Scientist: The target is a bacterial HicB-like antitoxin, or possibly one domain of it. The site spans helices, strands and loops, and the binder is an antibody Fv.

The target sequence is: MHAVNTLEFDPMRQVVISRGESGYWIAECPSLPGCVSQGLTREEAIRNIKAAIALFIETLKDDGLAVPDDTFETTVIAV

The starting design is: VH: QVQLQESGGGLVNLGGSMTLSCVASGFKSPNGLTSWVRQTPEKTLELVAAIRGKRSHTYYPDTLKGRVTISRDNAKKTLYLQMSSLNFEDTALYYCARLQILLGALGYWGQGTTVTVSS VL: DIELTQSPPSLPVSLGDQVSISCRSSQSLLSFSGINFLHWYLQKPGQSPKLVIYKASNRASGVPDRFSGSGSGTDFTLKISRVAAEDLGLYFCSQGFFNRETFGSGTKLEIK

Backbone model:
Amino acid sequence: MHAVNTLEFDPMRQVVISRGESGYWIAECPSLPGCVSQGLTREEAIRNIKAAIALFIETLKDDGLAVPDDTFETTVIAV
Amino acid sequence: QVQLQESGGGLVNLGGSMTLSCVASGFKSPNGLTSWVRQTPEKTLELVAAIRGKRSHTYYPDTLKGRVTISRDNAKKTLYLQMSSLNFEDTALYYCARLQILLGALGYWGQGTTVTVSS
Amino acid sequence: DIELTQSPPSLPVSLGDQVSISCRSSQSLLSFSGINFLHWYLQKPGQSPKLVIYKASNRASGVPDRFSGSGSGTDFTLKISRVAAEDLGLYFCSQGFFNRETFGSGTKLEIK
Repeated sequence: MHAVNTLEFDPMRQVVISRGESGYWIAECPSLPGCVSQGLTREEAIRNIKAAIALFIETLKDDGLAVPDDTFETTVIAV
Repeated sequence: QVQLQESGGGLVNLGGSMTLSCVASGFKSPNGLTSWVRQTPEKTLELVAAIRGKRSHTYYPDTLKGRVTISRDNAKKTLYLQMSSLNFEDTALYYCARLQILLGALGYWGQGTTVTVSS
Repeated sequence: DIELTQSPPSLPVSLGDQVSISCRSSQSLLSFSGINFLHWYLQKPGQSPKLVIYKASNRASGVPDRFSGSGSGTDFTLKISRVAAEDLGLYFCSQGFFNRETFGSGTKLEIK
């Protein structure tokens, strides 16, 4: 049984990209808990998180686990 | 029952080349992150190469780029590590290891194959 | 790459002792969602490494509850509450987010 009918589209997933104190970039997909990658450059981290997301989703499907939808919403507010 | 079995190690001359193999069985997909990790005589662990995904994305440490190649043959369920221009620092026990993606850690390790570089 | 500084390099013990091993990272391993990507491996003599703790504090399958991991961000600890003979060997901390794995230099747990 599959919980998500996303096989018909290239899924869009929100990612968070940040740079750590030592300058190493971290990318994380919040809708897939534990799906994180890193890189020496921002571009490398983006490439790596794309690959990690694809592998993460493939693994969930192969294990018969639900693939969560990306229900995150990004909003910019004045503070 | 997942298993990883390395082979192809042995004695090799300084400046030489060799290819290591890792046969993987019991995994549902060939696309998982699989790495060669070596353990030096000083017992230090170092990533040598990694491969992942349908498109066989590869990673190499900067110090090994240009003389190391990781590849995979899905029909044979085999991962390869080709090394050239071998030097004494390449003497090590070479492990094939695979990421347990939901744990985020290398949960599967082979038994290792030893490479000894001599003059 | 992210450096992991592991201490002590050698830890002589008596069976039944409580021991702690430290690992410090050059960069925070805490993800946006609050997950620490720091893992611990044990390599028993003559064997390959085996996962003991993943994501800082989770015991891998089959690991006894005398093993515990703690810490967050840059400072992490592996504790063994009552060292048994099967716990002896070489311990490594490790980090890696699906690529660029790095390892601590190791801590040898051995009988005095």

Colleague: Every structure and binding effect here is computed rather than measured. Numbering is sequential along each chain; H: and L: mark the binder's heavy and light chains, and target residues have no prefix.

Scientist: In the first round, where does H:R52F/L:S33T/L:G96S/L:F98D land relative to the start?

Colleague: On par, by prediction, so the start remains the running best. H:F52 loses arginine's hydrogen bond to N48, L:T33 still bonds to E28, and L:S96 makes no steady contact. In CDR-L3, L:F98 lies against C35, V36 and A52, whereas the aspartate meets Q38. The binder shifts and loses the H:K28 salt bridge to D63. The contacts don't explain why these losses cost so little.

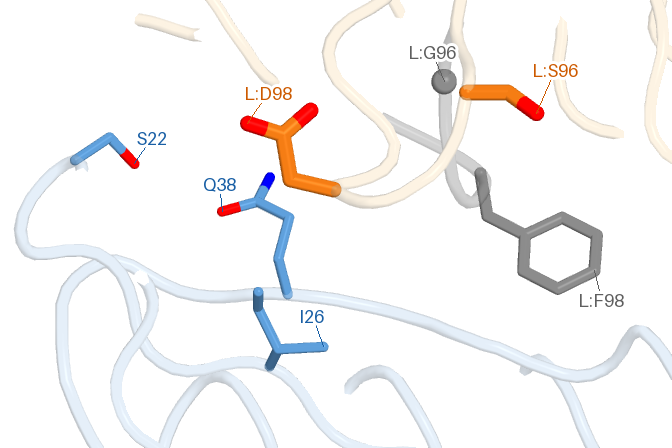
L:F98D/L:G96S near S22, I26 and Q38, with the old binder laid onto the new pose, old side chains gray, new ones orange and target residues blue. Only one of the repeated predictions is pictured each time, with dashes for its possible hydrogen bonds; only those that persist from model to model count as bonds in the text.

Scientist: Evaluate H:K28R/L:G96S/L:F97W: better binder, worse or equivalent?

Colleague: A better predicted binder, and the new running best. In CDR-H1, H:R28 rests along D62, D63 and G64, without lysine's salt bridge. L:W97 keeps only V36 among phenylalanine's strand contacts, and L:S96 has no steady partner. The pose moves, switching the H:S29 hydrogen bond from E58 to D62 and bringing H:R52 against L55. The gain may come from this overall reseating.

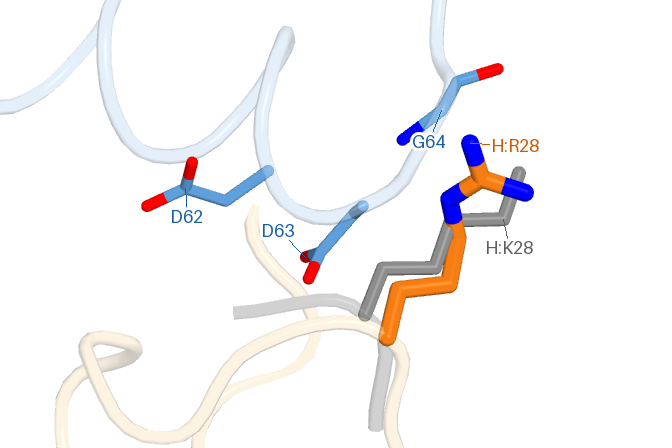
H:K28R beside D62, D63 and G64, with the old binder laid onto the new pose.

Scientist: What does H:I101T/L:W97D/L:F98P/L:R100F do to binding?

Colleague: It greatly weakens predicted binding, and is dropped. In the running best, H:I101 in CDR-H3 touches F56 and T59, L:W97 and L:F98 cover V36, and L:R100 grazes Q38. The variant cannot be placed reliably, so I can only infer that stripping away nonpolar cover, or constraining the loop with proline, hurts.

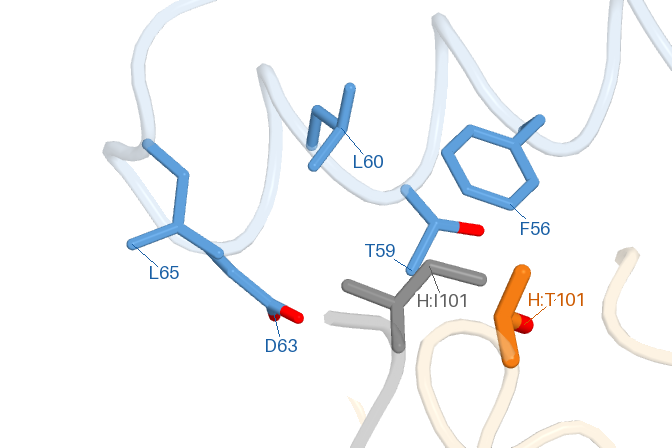
H:I101T with F56, T59 and L60.

Scientist: Is binding worse or better with H:R98K/L:F32Y/L:I35E/L:F37Y?

Colleague: Far worse in the prediction, so the running best stays. In CDR-L1, L:Y32 keeps V16 and gains P30 but loses S18 and I26. L:E35 hardly reaches P33, where isoleucine sits closely, and L:Y37 leaves V36 while bonding to the G34 backbone. H:K98 loses a faint D63 contact, and L:S31 its bond to E28. Added polarity may suit this largely nonpolar patch poorly.

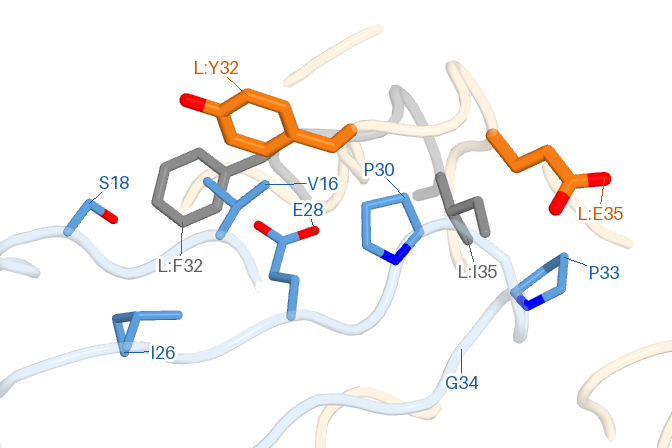
L:F32Y/L:I35E with V16, I26, E28, P30 and P33.

Scientist: Briefly, what is the expected effect of H:N31G/H:I101K/L:I35V?

Colleague: It is expected to diminish binding sharply, and is discarded. Beforehand, H:N31 only brushes E58 and D62, H:I101 meets F56 and T59, and L:I35 meets P33. No dependable arrangement emerges afterward. Burying lysine's charge beside F56 is a plausible cost, though it isn't isolated.

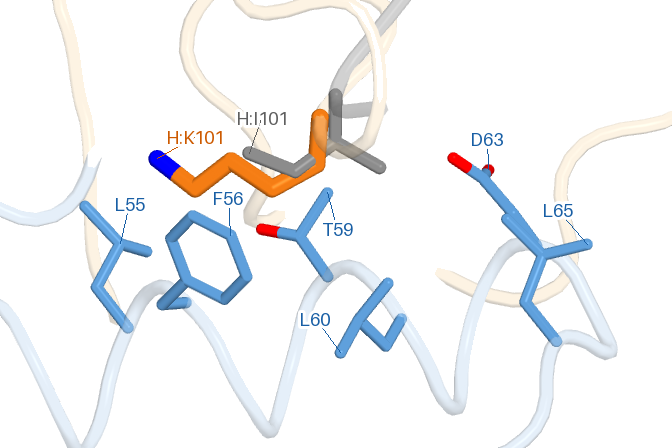
H:I101K with L55, F56, T59 and L60.

Scientist: If we introduce L:S31T/L:F98S, should we expect improvement?

Colleague: No, expect a decline; the running best stands. L:T31 keeps the hydrogen bond to E28 and adds contact with V36. But L:S98 only skims V36, S37 and Q38, the strand that phenylalanine covers. Losing the ring may outweigh the gains here, which include a hydrogen bond from L:W97 to Q38.

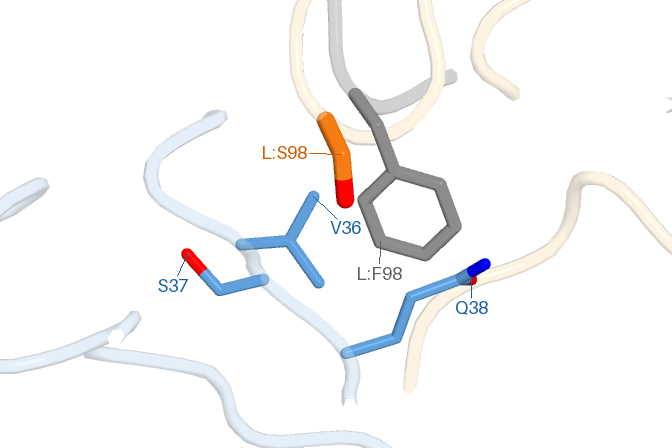
L:F98S beside V36, S37 and Q38.

Scientist: Where does H:I101W/H:L102K/L:F32M land relative to the running best?

Colleague: Far below it in predicted binding, so it isn't kept. H:W101 extends from F56 and T59 to L60 and L65, the leucines that H:L102 otherwise touches, while H:K102 finds no steady contact. L:M32 trades S18 and I26 for P30. Tryptophan may crowd its neighbor, and lysine is probably a poor match for those leucines.

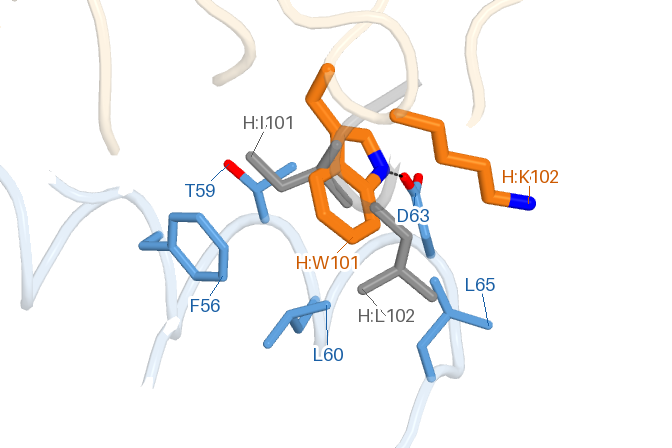
H:I101W/H:L102K with F56, T59, L60 and L65.

Scientist: Is H:R28S/H:S29T/H:K54R/H:L102Q a better, worse or equivalent binder?

Colleague: A worse one, as modelled, and it is set aside. H:S28 bonds to the D62 backbone but lacks arginine's reach to D63 and G64. H:T29 touches D62 without serine's hydrogen bond, H:R54 in CDR-H2 loses E58, and H:Q102 keeps L65 but not L60. L:W97 also leaves V36. A looser hold along the helix could explain the decline.

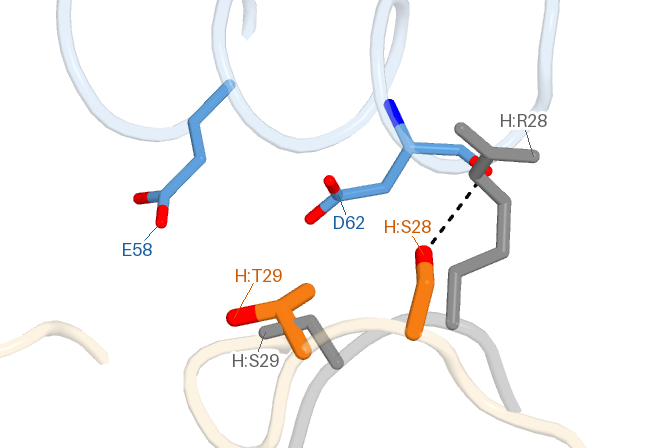
H:R28S/H:S29T near E58 and D62, with the old binder laid onto the new pose.

Scientist: What does H:R28Y/H:I101V/L:F32V/L:F37W do to binding?

Colleague: It severely weakens computed binding, so nothing carries forward. The old residues touch separate patches, around D63, F56, V16 and G34 respectively, and the variant's placement is too uncertain to read. The valines might leave gaps, or the new rings might not fit.

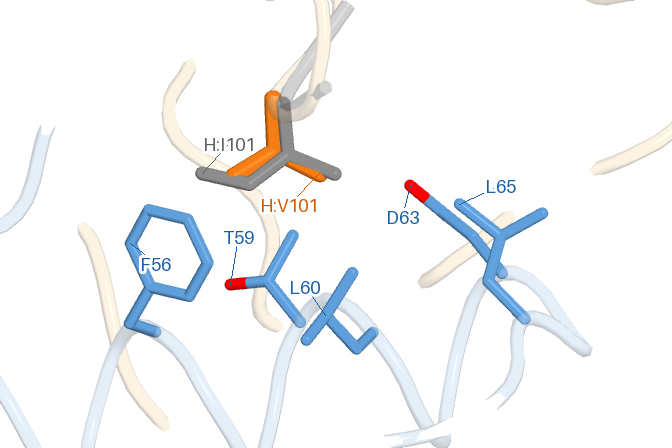
H:I101V with F56, T59 and L60.

Scientist: Is binding worse or better with H:G104M/L:S31T/L:F37L/L:F98S?

Colleague: Better, by prediction, and this becomes the running best. Where glycine has no steady contact, H:M104 lays a flexible nonpolar side chain against G34 and F56. L:L37 keeps G34 but releases V36, L:T31 touches E28 and V36 without serine's hydrogen bond, and L:S98 again skims the strand as L:W97 bonds to Q38. Since L:S31T/L:F98S alone does worse, the benefit appears to depend on H:G104M, L:F37L or both.

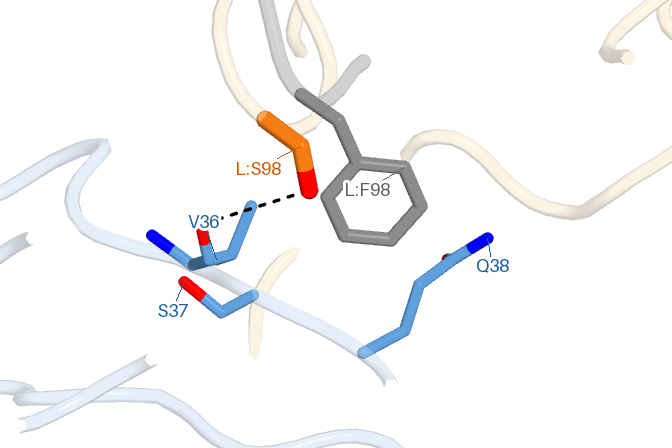
L:F98S with V36, S37 and Q38.

Scientist: In short, what effect is expected from L:F32Y/L:L37F?

Colleague: It is expected to diminish binding, and isn't adopted. L:Y32 keeps phenylalanine's contacts with V16 and E28, and L:F37 regains V36. However, H:M104 loses F56 and L:T31 loses E28. The restored ring may displace the methionine, though the tyrosine could also be responsible.

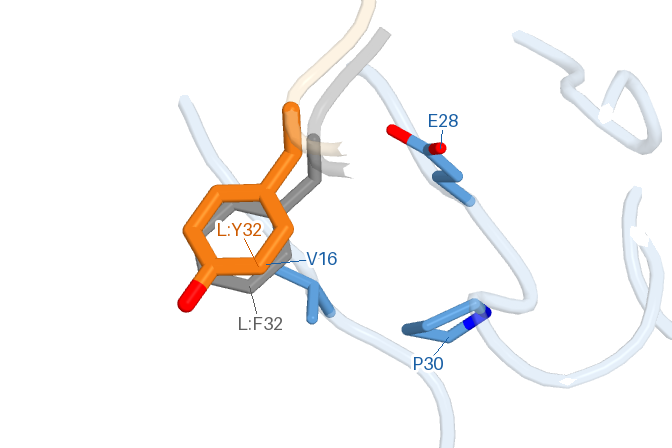
L:F32Y with V16, E28 and P30.

Scientist: Should we expect H:L99F/L:E101I to improve the binder?

Colleague: Yes, improvement is expected, making this the running best. Neither position, in CDR-H3 and CDR-L3, steadily touches the target before or after. Elsewhere L:Q27 gains Y24, while L:T31 and L:S33 lose contacts with E28 and L:L37 leaves G34. These contacts don't explain the gain; the replacements may support the loops from within.

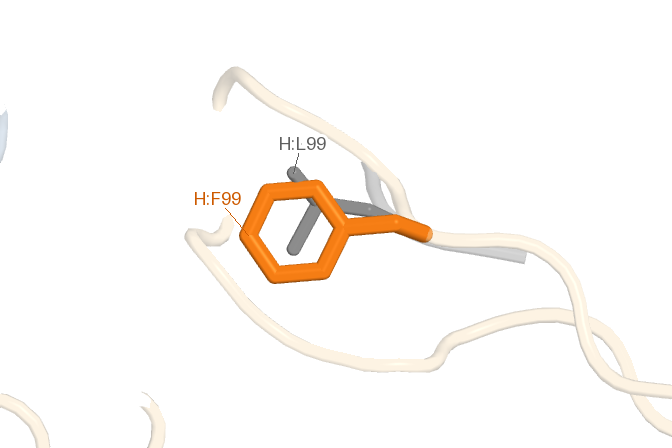
H:L99F, with no target residue close enough to be drawn.

Scientist: Where does H:R52Q/L:S98N land relative to the running best?

Colleague: On par in the prediction, so it isn't kept. H:Q52 retains L55 and adds a hydrogen bond to T59, and L:Q27 bonds to Y24. L:N98 rests on S37 but loses the bond that serine now makes to the V36 backbone. The polar gains and loss may cancel.

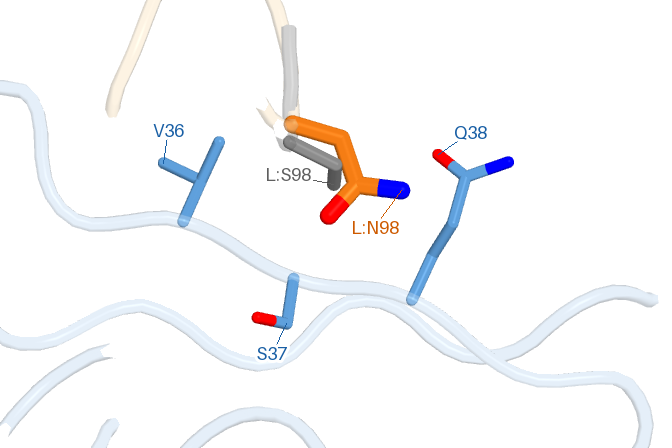
L:S98N beside V36, S37 and Q38.

Scientist: Evaluate H:R98H/L:I35V/L:S98G: better, worse or equivalent?

Colleague: A worse predicted binder; the running best holds. H:H98 loses a marginal D63 contact, the shorter L:V35 scarcely reaches P33, and L:G98 loses the bond to the V36 backbone. New contacts from H:R52 to T59 and L:L37 to G34 apparently don't compensate.

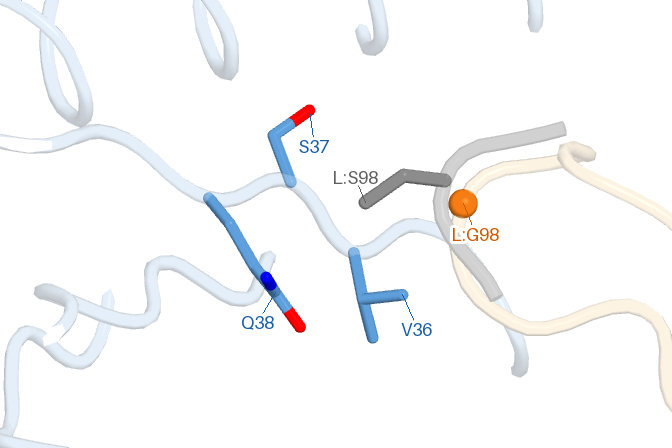
L:S98G beside V36, S37 and Q38.

Scientist: What does H:R28K/L:W97F do to binding?

Colleague: It weakens modelled binding, and is dropped. H:K28 keeps D63 but loses arginine's bond to the D62 backbone. L:F97 still covers I26 and V36 but, lacking tryptophan's ring NH, makes no bond to Q38. The L:S98 bond to V36 also disappears. Lost hydrogen bonds are a likely cause, though the two reversions aren't separated.

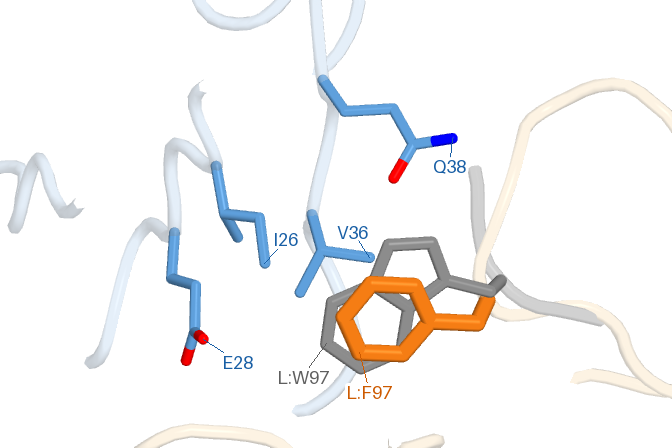
L:W97F with I26, V36 and Q38.

Scientist: Which design is best overall?

Colleague: The one from round twelve, predicted to bind far better than the start. It carries H:K28R/H:L99F/H:G104M and L:S31T/L:F37L/L:G96S/L:F97W/L:F98S/L:E101I.

Its sequence is: VH: QVQLQESGGGLVNLGGSMTLSCVASGFRSPNGLTSWVRQTPEKTLELVAAIRGKRSHTYYPDTLKGRVTISRDNAKKTLYLQMSSLNFEDTALYYCARFQILLMALGYWGQGTTVTVSS VL: DIELTQSPPSLPVSLGDQVSISCRSSQSLLTFSGINLLHWYLQKPGQSPKLVIYKASNRASGVPDRFSGSGSGTDFTLKISRVAAEDLGLYFCSQSWSNRITFGSGTKLEIK

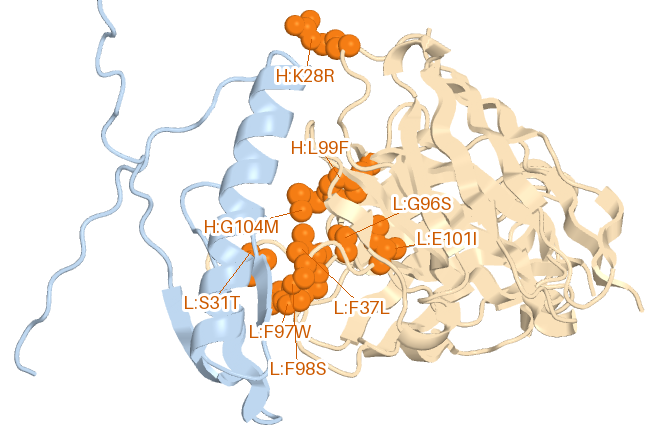
The final complex, with the target pale blue, the binder pale orange and side chains that differ from the start as orange spheres.

Scientist: What does this target want from a binder?

Colleague: The replacements come in groups, so individual preferences are inferences. The predictions favor nonpolar side chains in CDR-H3: H:I101 against F56 and T59, H:L102 against L65, and H:M104 against G34 and F56, paired with leucine at L:37. They also favor L:F32 on V16, L:I35 on P33, and L:W97, which covers I26 and V36 while bonding to Q38.

Around these, they favor hydrogen bond donors: H:R28 and H:S29 at D62 and D63, and L:S98 at the V36 backbone. H:52 appears more tolerant. They disfavor combinations that put charged or polar side chains at H:101, H:102 or L:35, shorten those isoleucines, or replace L:F32.